Interviewer: How does a nanobody grip a surface where greasy side chains sit among charged groups and exposed backbone? The target is a PilZ domain-containing protein from a Gammaproteobacteria bacterium.

Target sequence: MTNFSDKPFREKRLFPRIVTQCQVLYRTPESKGWNVARLVDFSAIGMRIECDELLLLETPLSLQVKPCEDKVIPAISAEGRVVRCEPNADLRYEIACKLTKVSPA

Starting nanobody: QVQLQESGGGLVQAGGSLRLSCAVSGSVLIILRMDWYRQAPGKQRELVASLSVMGGIDYADSVKGRFTITRDNAKNTVYLQMNSLKPEDTAVYYCHANVLLAGGEPEFGEYWGQGTQVTVSS

Folding the sequences together gives this model.
């Protein structure tokens, strides 16, 4: 039934973004586009995110933190490297990323 | 460049209320944590309340239920609402922040305000 075209596709309305508290987009050198992760927190040395894939230690990341209306988190562009990757209870991975560059997005 | 300025202190009778404000100015990418500390004469500075960027809040046991930390995102300002004040709450109250500054290298900063006096009389 999903293929009936009786109304125009609107990318944001027909595919509501299922956003946990805060969203981060990331890329590795191998990525074909931006991947979606959840922001876990910031620390004095970087950022933790939760994503669907295993990332090897020292993998370079490009990161785009999306504004989070429930928090005072603006749009942030960042670069970093994976320093820890551990599976969690939901078959996802918690990634600790040491930041090497940050700027407003 | 980052400056924290406290205000709202003063003299109040026991049982009264005050609201402290901490305005953050300067070029900050994100405020990772805001805290209120206090220091009474002859005592060590102690943490009173803390608010993290992800929304975590913590209070010293001595103020739980009486003090509330909140943030106004539009004004880049943090508040400490102090109710049911007691003489032992008399202290200089300091705003403290951990911040992230923009740069080609991440700059994490720690900043303190100058303090505001709170005096609670019986």
């Amino acid at each position: 039934m999903t293929n009936f075209s009786d109304k125009p596709f609107r990318e944001k309305r027909l595919f509501p973004r299922i956003v946990t508290q805060c969203q981060v987009l990331y890329r590795t050198p191998e990525s074909k586009g931006w991947n979606v992760a959840r922001l876990v927190d910031f620390s004095a040395i970087g950022m933790r995110i939760e994503c669907d894939e295993l990332l090897l230690l020292e993998t370079p990341l490009s990161l785009q933190v999306k504004p989070c209306e429930d928090k005072v988190i603006p749009a942030i562009s960042a670069e970093g490297r994976v320093v820890r990757c551990e599976p969690n209870a939901d078959l996802r991975y918690e990634i600790a990323c040491k930041l090497t560059k940050v700027s407003p997005a | 460049q980052v400056q924290l300025q406290e205000s709202g202190g003063g003299l109040v009778q026991a049982g009264g209320s005050l609201r402290l404000s901490c305005a953050v100015s300067g070029s900050v990418l994100i405020i990772l944590r805001m805290d209120w500390y206090r220091q009474a004469p002859g005592k060590q500075r102690e943490l009173v309340a803390s608010l993290s960027v992800m929304g975590g809040i913590d209070y010293a046991d001595s103020v739980k239920g009486r003090f509330t930390i909140t943030r106004d995102n539009a004004k880049n300002t943090v508040y400490l609402q102090m109710n049911s004040l007691k003489p032992e709450d008399t202290a200089v109250y300091y705003c403290h922040a951990n911040v992230l500054l923009a740069g080609g290298e991440p700059e994490f900063g720690e900043y303190w305000g100058q303090g505001t006096q709170v005096t609670v009389s019986s």

Designer: It has to cover the nonpolar parts without stranding polar groups away from water. All structures and binding effects here are computed estimates, untested by experiment. Numbering is sequential along each chain, rather than by an antibody scheme. Substitutions are always in the nanobody, and the residues they touch are the target's.

Interviewer: What about L to D at position 29, E to L at 105 and P to T at 106?

Designer: L29, in CDR1, rests on the target's I76, V102 and P104. In CDR3, E105 grazes T100 and P106 lies along L99 through V102. The predicted effect is negative, with no reliable pose. Burying aspartate's charge may be costly.

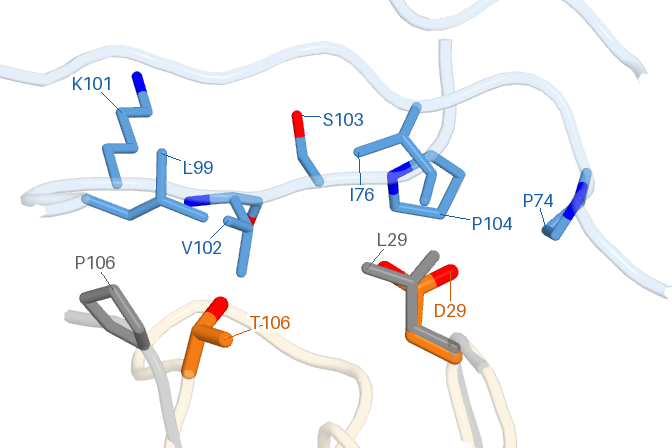
L to D at 29 and P to T at 106 are overlaid on the earlier pose near target I76, V102 and P104, with old side chains gray, new ones orange and target residues blue. Each close-up shows one of several predicted models, with close polar atoms joined by dashes; the text counts only contacts that most of the models share.

Interviewer: And I to Y at position 30, L to M at 101 and G to I at 103?

Designer: I30 covers the target's F42, I73, P74 and I76. L101 brushes V102, and G103 forms a backbone hydrogen bond with it. This candidate is predicted to bind far more weakly, and its placement is uncertain. Larger side chains might crowd either site.

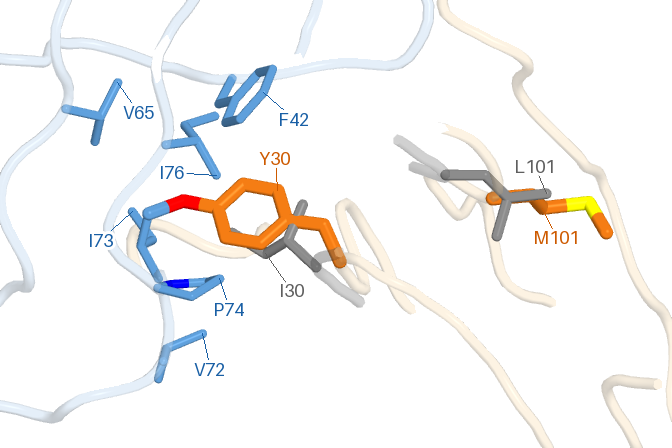
I to Y at 30 and L to M at 101 appear with target F42, I73 and I76.

Interviewer: Suppose we take I to M at position 30 and L to F at 32?

Designer: I30 covers that same patch, and L32 touches F42. The predicted effect is positive, making this the best design so far. M30 keeps isoleucine's partners, while F32 reaches S43 as well as F42. A flexible chain beside a broad ring plausibly fits better, though their contributions cannot be separated.

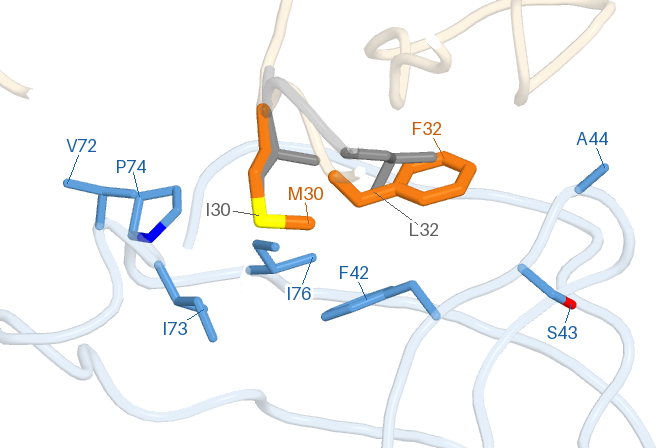
I to M at 30 and L to F at 32 are shown with target F42, S43 and I73.

Interviewer: How about N to S at position 98 and P to G at 106?

Designer: Neither CDR3 residue now has a steady contact. Predicted binding is essentially unchanged, so neither substitution stays. G106 only skims L99 through V102, apparently adding little.

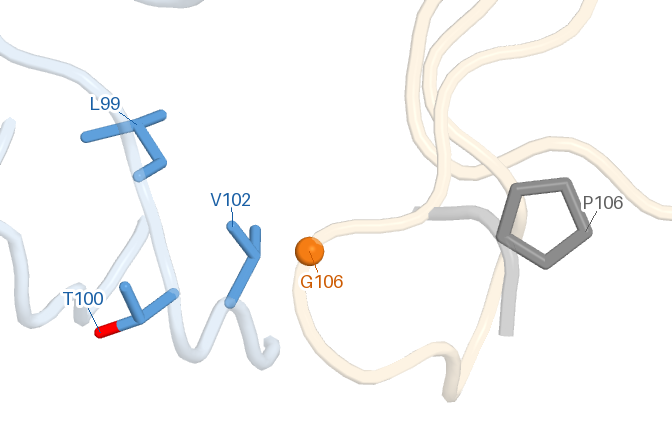
P to G at 106 appears with target L99, T100 and V102, the old binder overlaid on the new pose.

Interviewer: What happens with L to Y at position 29 and G to H at 56?

Designer: L29 touches I76 and P104, while G56, in CDR2, has no regular partner. The pair is predicted to bind more weakly. Y29 lies against P74 and P104 and hydrogen-bonds to the A75 backbone, and H56 bonds to D41. Losing the contact with I76, and that of the nanobody's F108 with G46, may outweigh those bonds.

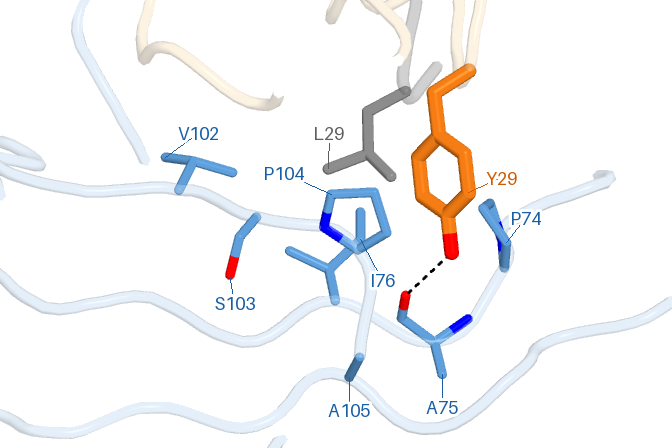
L to Y at 29 is drawn with target P74, A75 and P104.

Interviewer: And those two substitutions plus L to R at position 101?

Designer: L101 just grazes V102. The predicted effect is neutral, so the best design so far stands. R101 finds no steady partner, but the pose shifts, bringing the nanobody's F32 to I76 and its S52 into a hydrogen bond with D41. Arginine seems to offset the pair's cost indirectly.

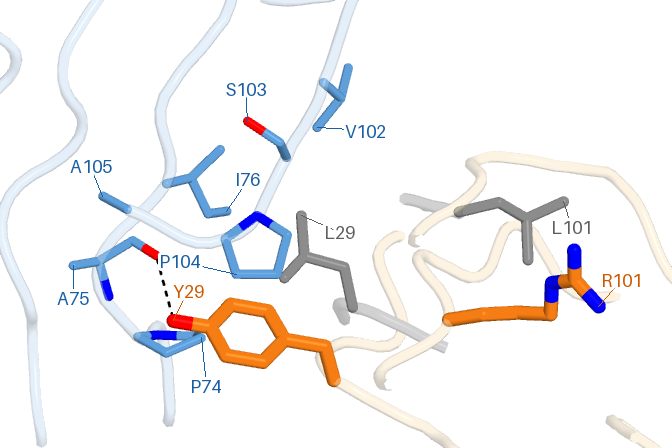
L to Y at 29 and L to R at 101 appear with target A75, V102 and P104.

Interviewer: What of L to A at position 29, L to I at 101 and A to H at 102?

Designer: L29 sits on I76 and P104, L101 brushes V102, and A102 skims V102 through P104. The predicted effect is strongly negative, without a dependable pose. Alanine may leave too much nonpolar surface uncovered.

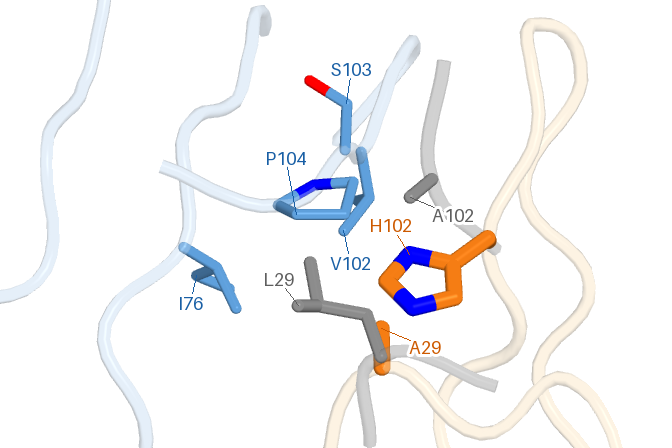
L to A at 29 and A to H at 102 are shown with target I76, V102 and P104.

Interviewer: And G to H at position 56 with D to N at 58?

Designer: Neither holds a steady contact. The candidate is predicted to bind more weakly. H56 merely brushes V40 and N58 has no partner, so contacts do not explain the decline.

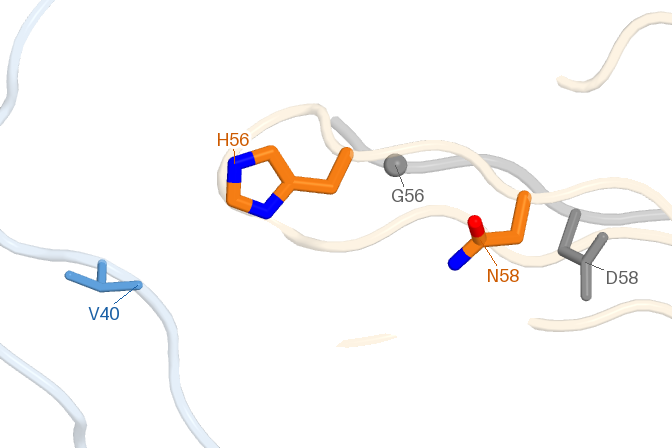
G to H at 56 and D to N at 58 appear with target V40.

Interviewer: What about L to Y at position 29, G to H at 56 and F to M at 108?

Designer: L29 touches I76 and P104, G56 is free, and F108, in CDR3, spans S43 through G46 and L99. This is predicted to bind more tightly and becomes the best design so far. M108 rests on A44 and V102. Y29 bonds to the A75 backbone and now reaches I76, while the nanobody's M54 gains a backbone hydrogen bond to K71. The other two substitutions alone were unfavorable, so methionine makes the difference, perhaps by letting the loops settle.

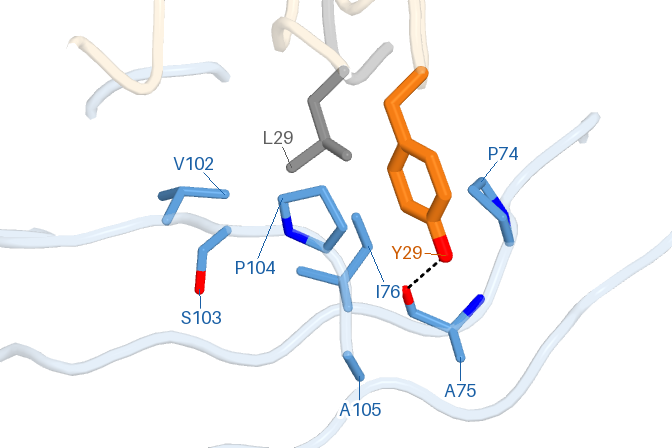
L to Y at 29 is shown with target A75, I76 and P104.

Interviewer: From there, M to I at position 30, F to Q at 32 and E to R at 105?

Designer: M30 covers F42, I73, P74 and I76, F32 spans F42 through A44, and E105 grazes K101. The predicted effect is sharply negative, and no trustworthy pose emerges. Polar glutamine may be a poor partner for F42.

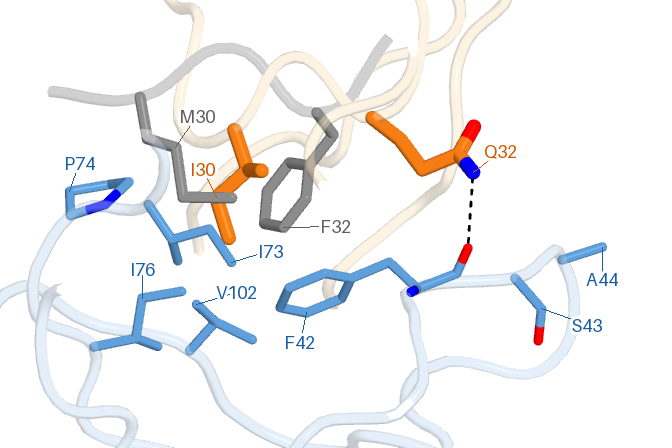
M to I at 30 and F to Q at 32 appear with target F42, A44 and I73.

Interviewer: How about Y to S at position 29, F to M at 32 and L to D at 101?

Designer: Y29 covers P74, I76 and P104 and bonds to A75. F32 lies on F42 through A44, and L101 brushes P104. This is predicted to bind much more weakly, with its position unresolved. Removing both rings probably sacrifices packing.

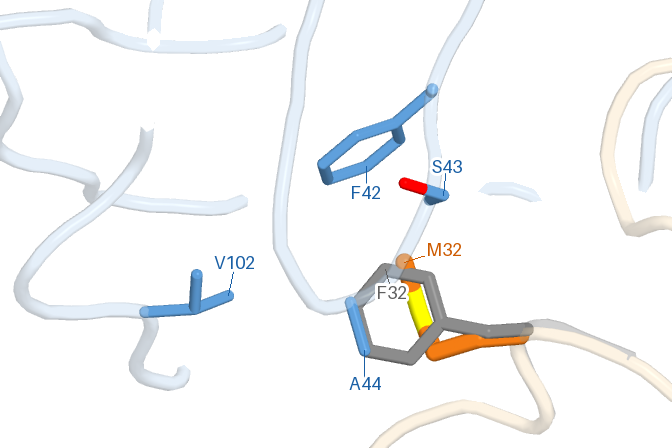
F to M at 32 is overlaid on the earlier pose beside target F42, S43 and A44.

Interviewer: And Y to P at position 29, M to D at 30 and E to F at 107?

Designer: Y29 and M30 share P74 and I76, while E107 skims T100 and V102. A large negative effect is predicted, with no reliable pose. Proline could distort CDR1, and aspartate would put charge against a greasy patch.

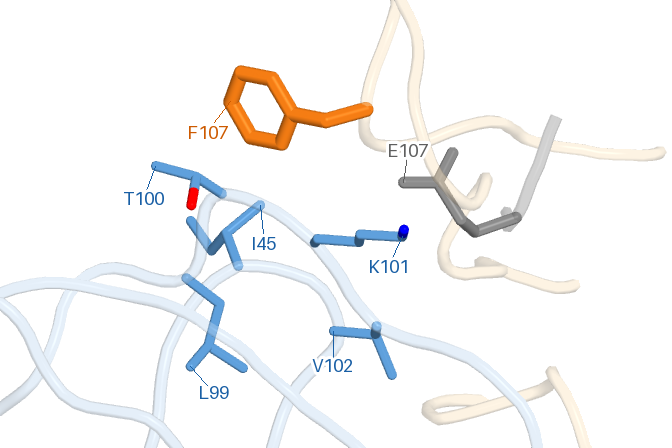
E to F at 107 is overlaid on the earlier pose near target T100 and V102.

Interviewer: What about Y to F at position 29, F to N at 32 and A to D at 102?

Designer: Y29 bonds to A75, F32 covers F42 through A44, and A102 grazes P104. The candidate is predicted to bind far more weakly. In a shifted pose, F29 lies on I76 and V102 through P104 but lacks the hydrogen-bonding hydroxyl. N32 bonds to the F42 backbone, and D102 has no partner. The new bond apparently cannot repay the losses.

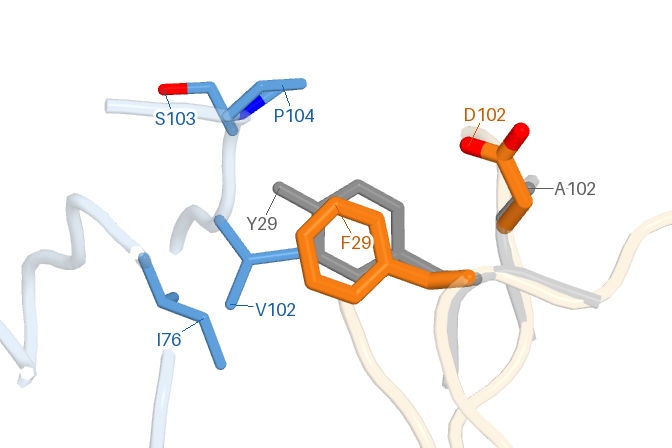
Y to F at 29 and A to D at 102 appear with target I76 and P104, the old binder overlaid on the new pose.

Interviewer: And Y to F at position 29, V to L at 53 and H to G at 56?

Designer: Y29 has its A75 bond. In CDR2, V53 touches F42 and I73, and H56 brushes V40 and D41. The predicted effect is strongly negative, leaving the pose uncertain. The missing hydroxyl or crowding by leucine could contribute.

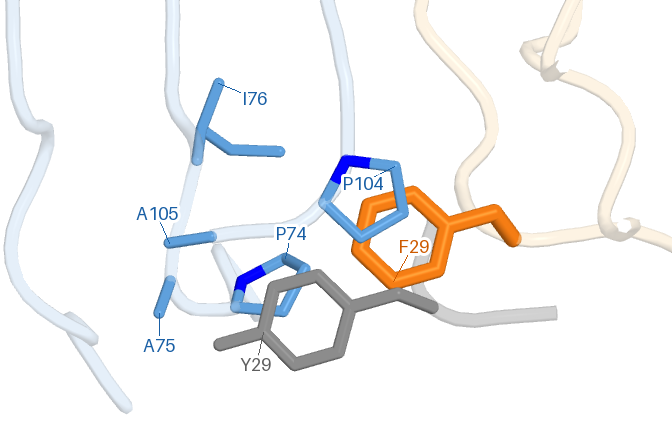
Y to F at 29 is drawn with target P74, A75 and I76.

Interviewer: What comes of M to Y at position 30 and M to F at 108?

Designer: M30 reaches F42, I73, P74 and I76, and M108 touches A44 and V102. Together they are predicted to bind more weakly. Y30 bonds to the V72 backbone but leaves F42 and I76. F108 spreads more widely, yet the nanobody's M54 loses its bond to K71. The rings may displace neighboring contacts.

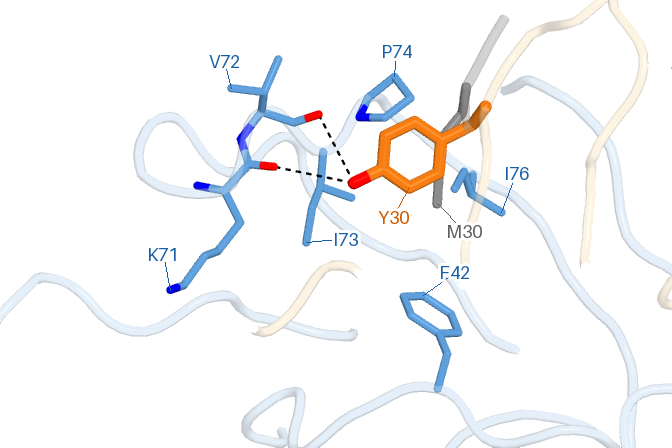
M to Y at 30 appears with target F42, V72 and I73.

Interviewer: How about Y to L at position 29, F to L at 32 and A to R at 102?

Designer: Y29 spans P74, I76 and P104, F32 spans F42 through A44, and A102 skims P104. The predicted effect is heavily negative. L29 keeps only P104, L32 only F42, and R102 barely reaches P104. The leucines seem to cover too little.

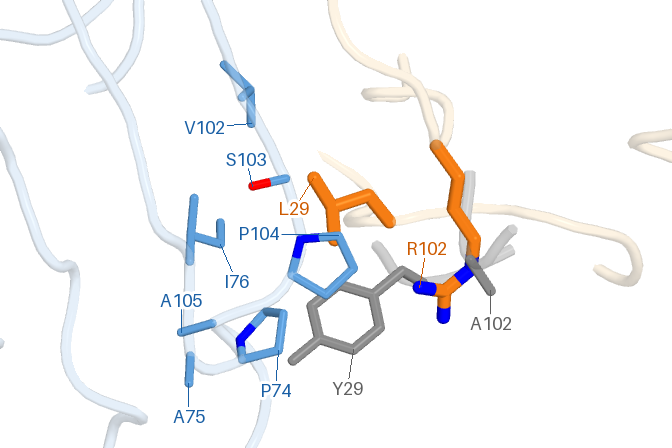
Y to L at 29 and A to R at 102 are shown with target I76 and P104.

Interviewer: And Y to H at position 29, F to M at 32 and H to N at 56?

Designer: Y29 lies by P74 and bonds to A75, F32 covers F42, and H56 grazes V40 and D41. This is predicted to bind much more weakly, without a dependable pose. Histidine may lack tyrosine's reach, and methionine the ring's flat face.

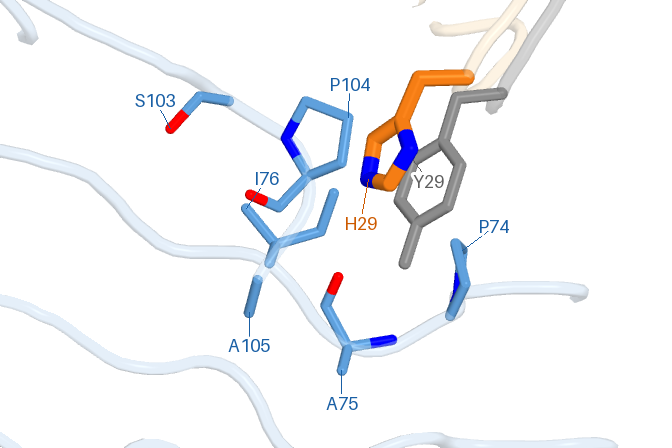
Y to H at 29 is overlaid on the earlier pose near target P74, A75 and P104.

Interviewer: What about D to N at position 58, N to S at 98 and P to G at 106?

Designer: N98 brushes A44, and the others have no steady partner. The predicted effect is positive, so all three stay. G106 skims V102 through P104, while N58 and S98 make no lasting contact. Contacts hardly explain the gain, though loop flexibility might.

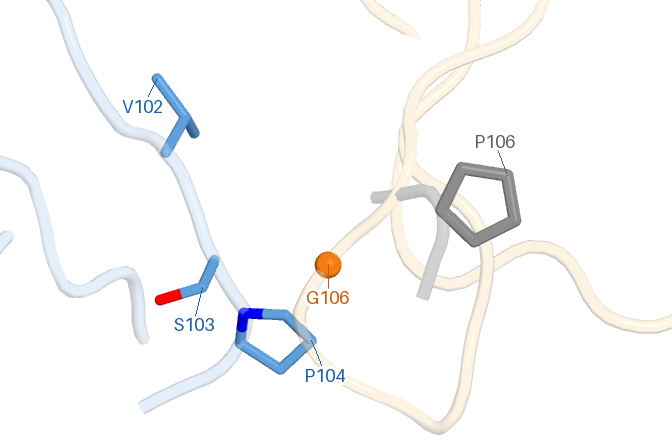
P to G at 106 appears with target V102, S103 and P104, the old binder overlaid on the new pose.

Interviewer: Which design comes out best overall?

Designer: That candidate, predicted to bind far more tightly than the start, with a confidently modeled interface. It carries Y29, M30, F32, H56, N58, S98, G106 and M108.

Final sequence: QVQLQESGGGLVQAGGSLRLSCAVSGSVYMIFRMDWYRQAPGKQRELVASLSVMGHINYADSVKGRFTITRDNAKNTVYLQMNSLKPEDTAVYYCHASVLLAGGEGEMGEYWGQGTQVTVSS

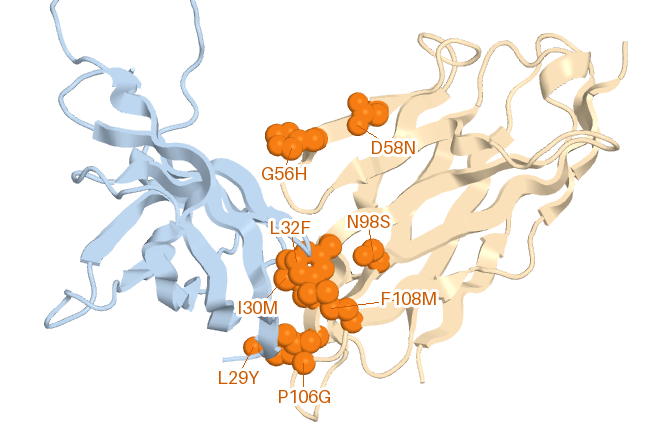
The whole final complex shows the target in pale blue, the binder in pale orange and side chains that differ from the start as orange spheres.

Interviewer: So what does this target want from a binder?

Designer: The predictions favor nonpolar coverage with hydrogen bonds to exposed backbone. CDR1 supplies flexible methionine at 30 against the target's F42, I73, P74 and I76, and an aromatic ring at 32 over F42 through A44. Tyrosine at 29 covers P104 and bonds to A75, and is favored in company with methionine at 108, which meets A44 and V102. The nanobody's V53 and M54 hold I73 and the L39 to F42 stretch, while its L100 covers V102 through P104.

The predictions disfavor candidates that shrink or add charge at 29, 30 or 32, or put tyrosine at 30, although those substitutions always came with others. An extra hydrogen bond appears to be a poor trade when it costs nonpolar packing.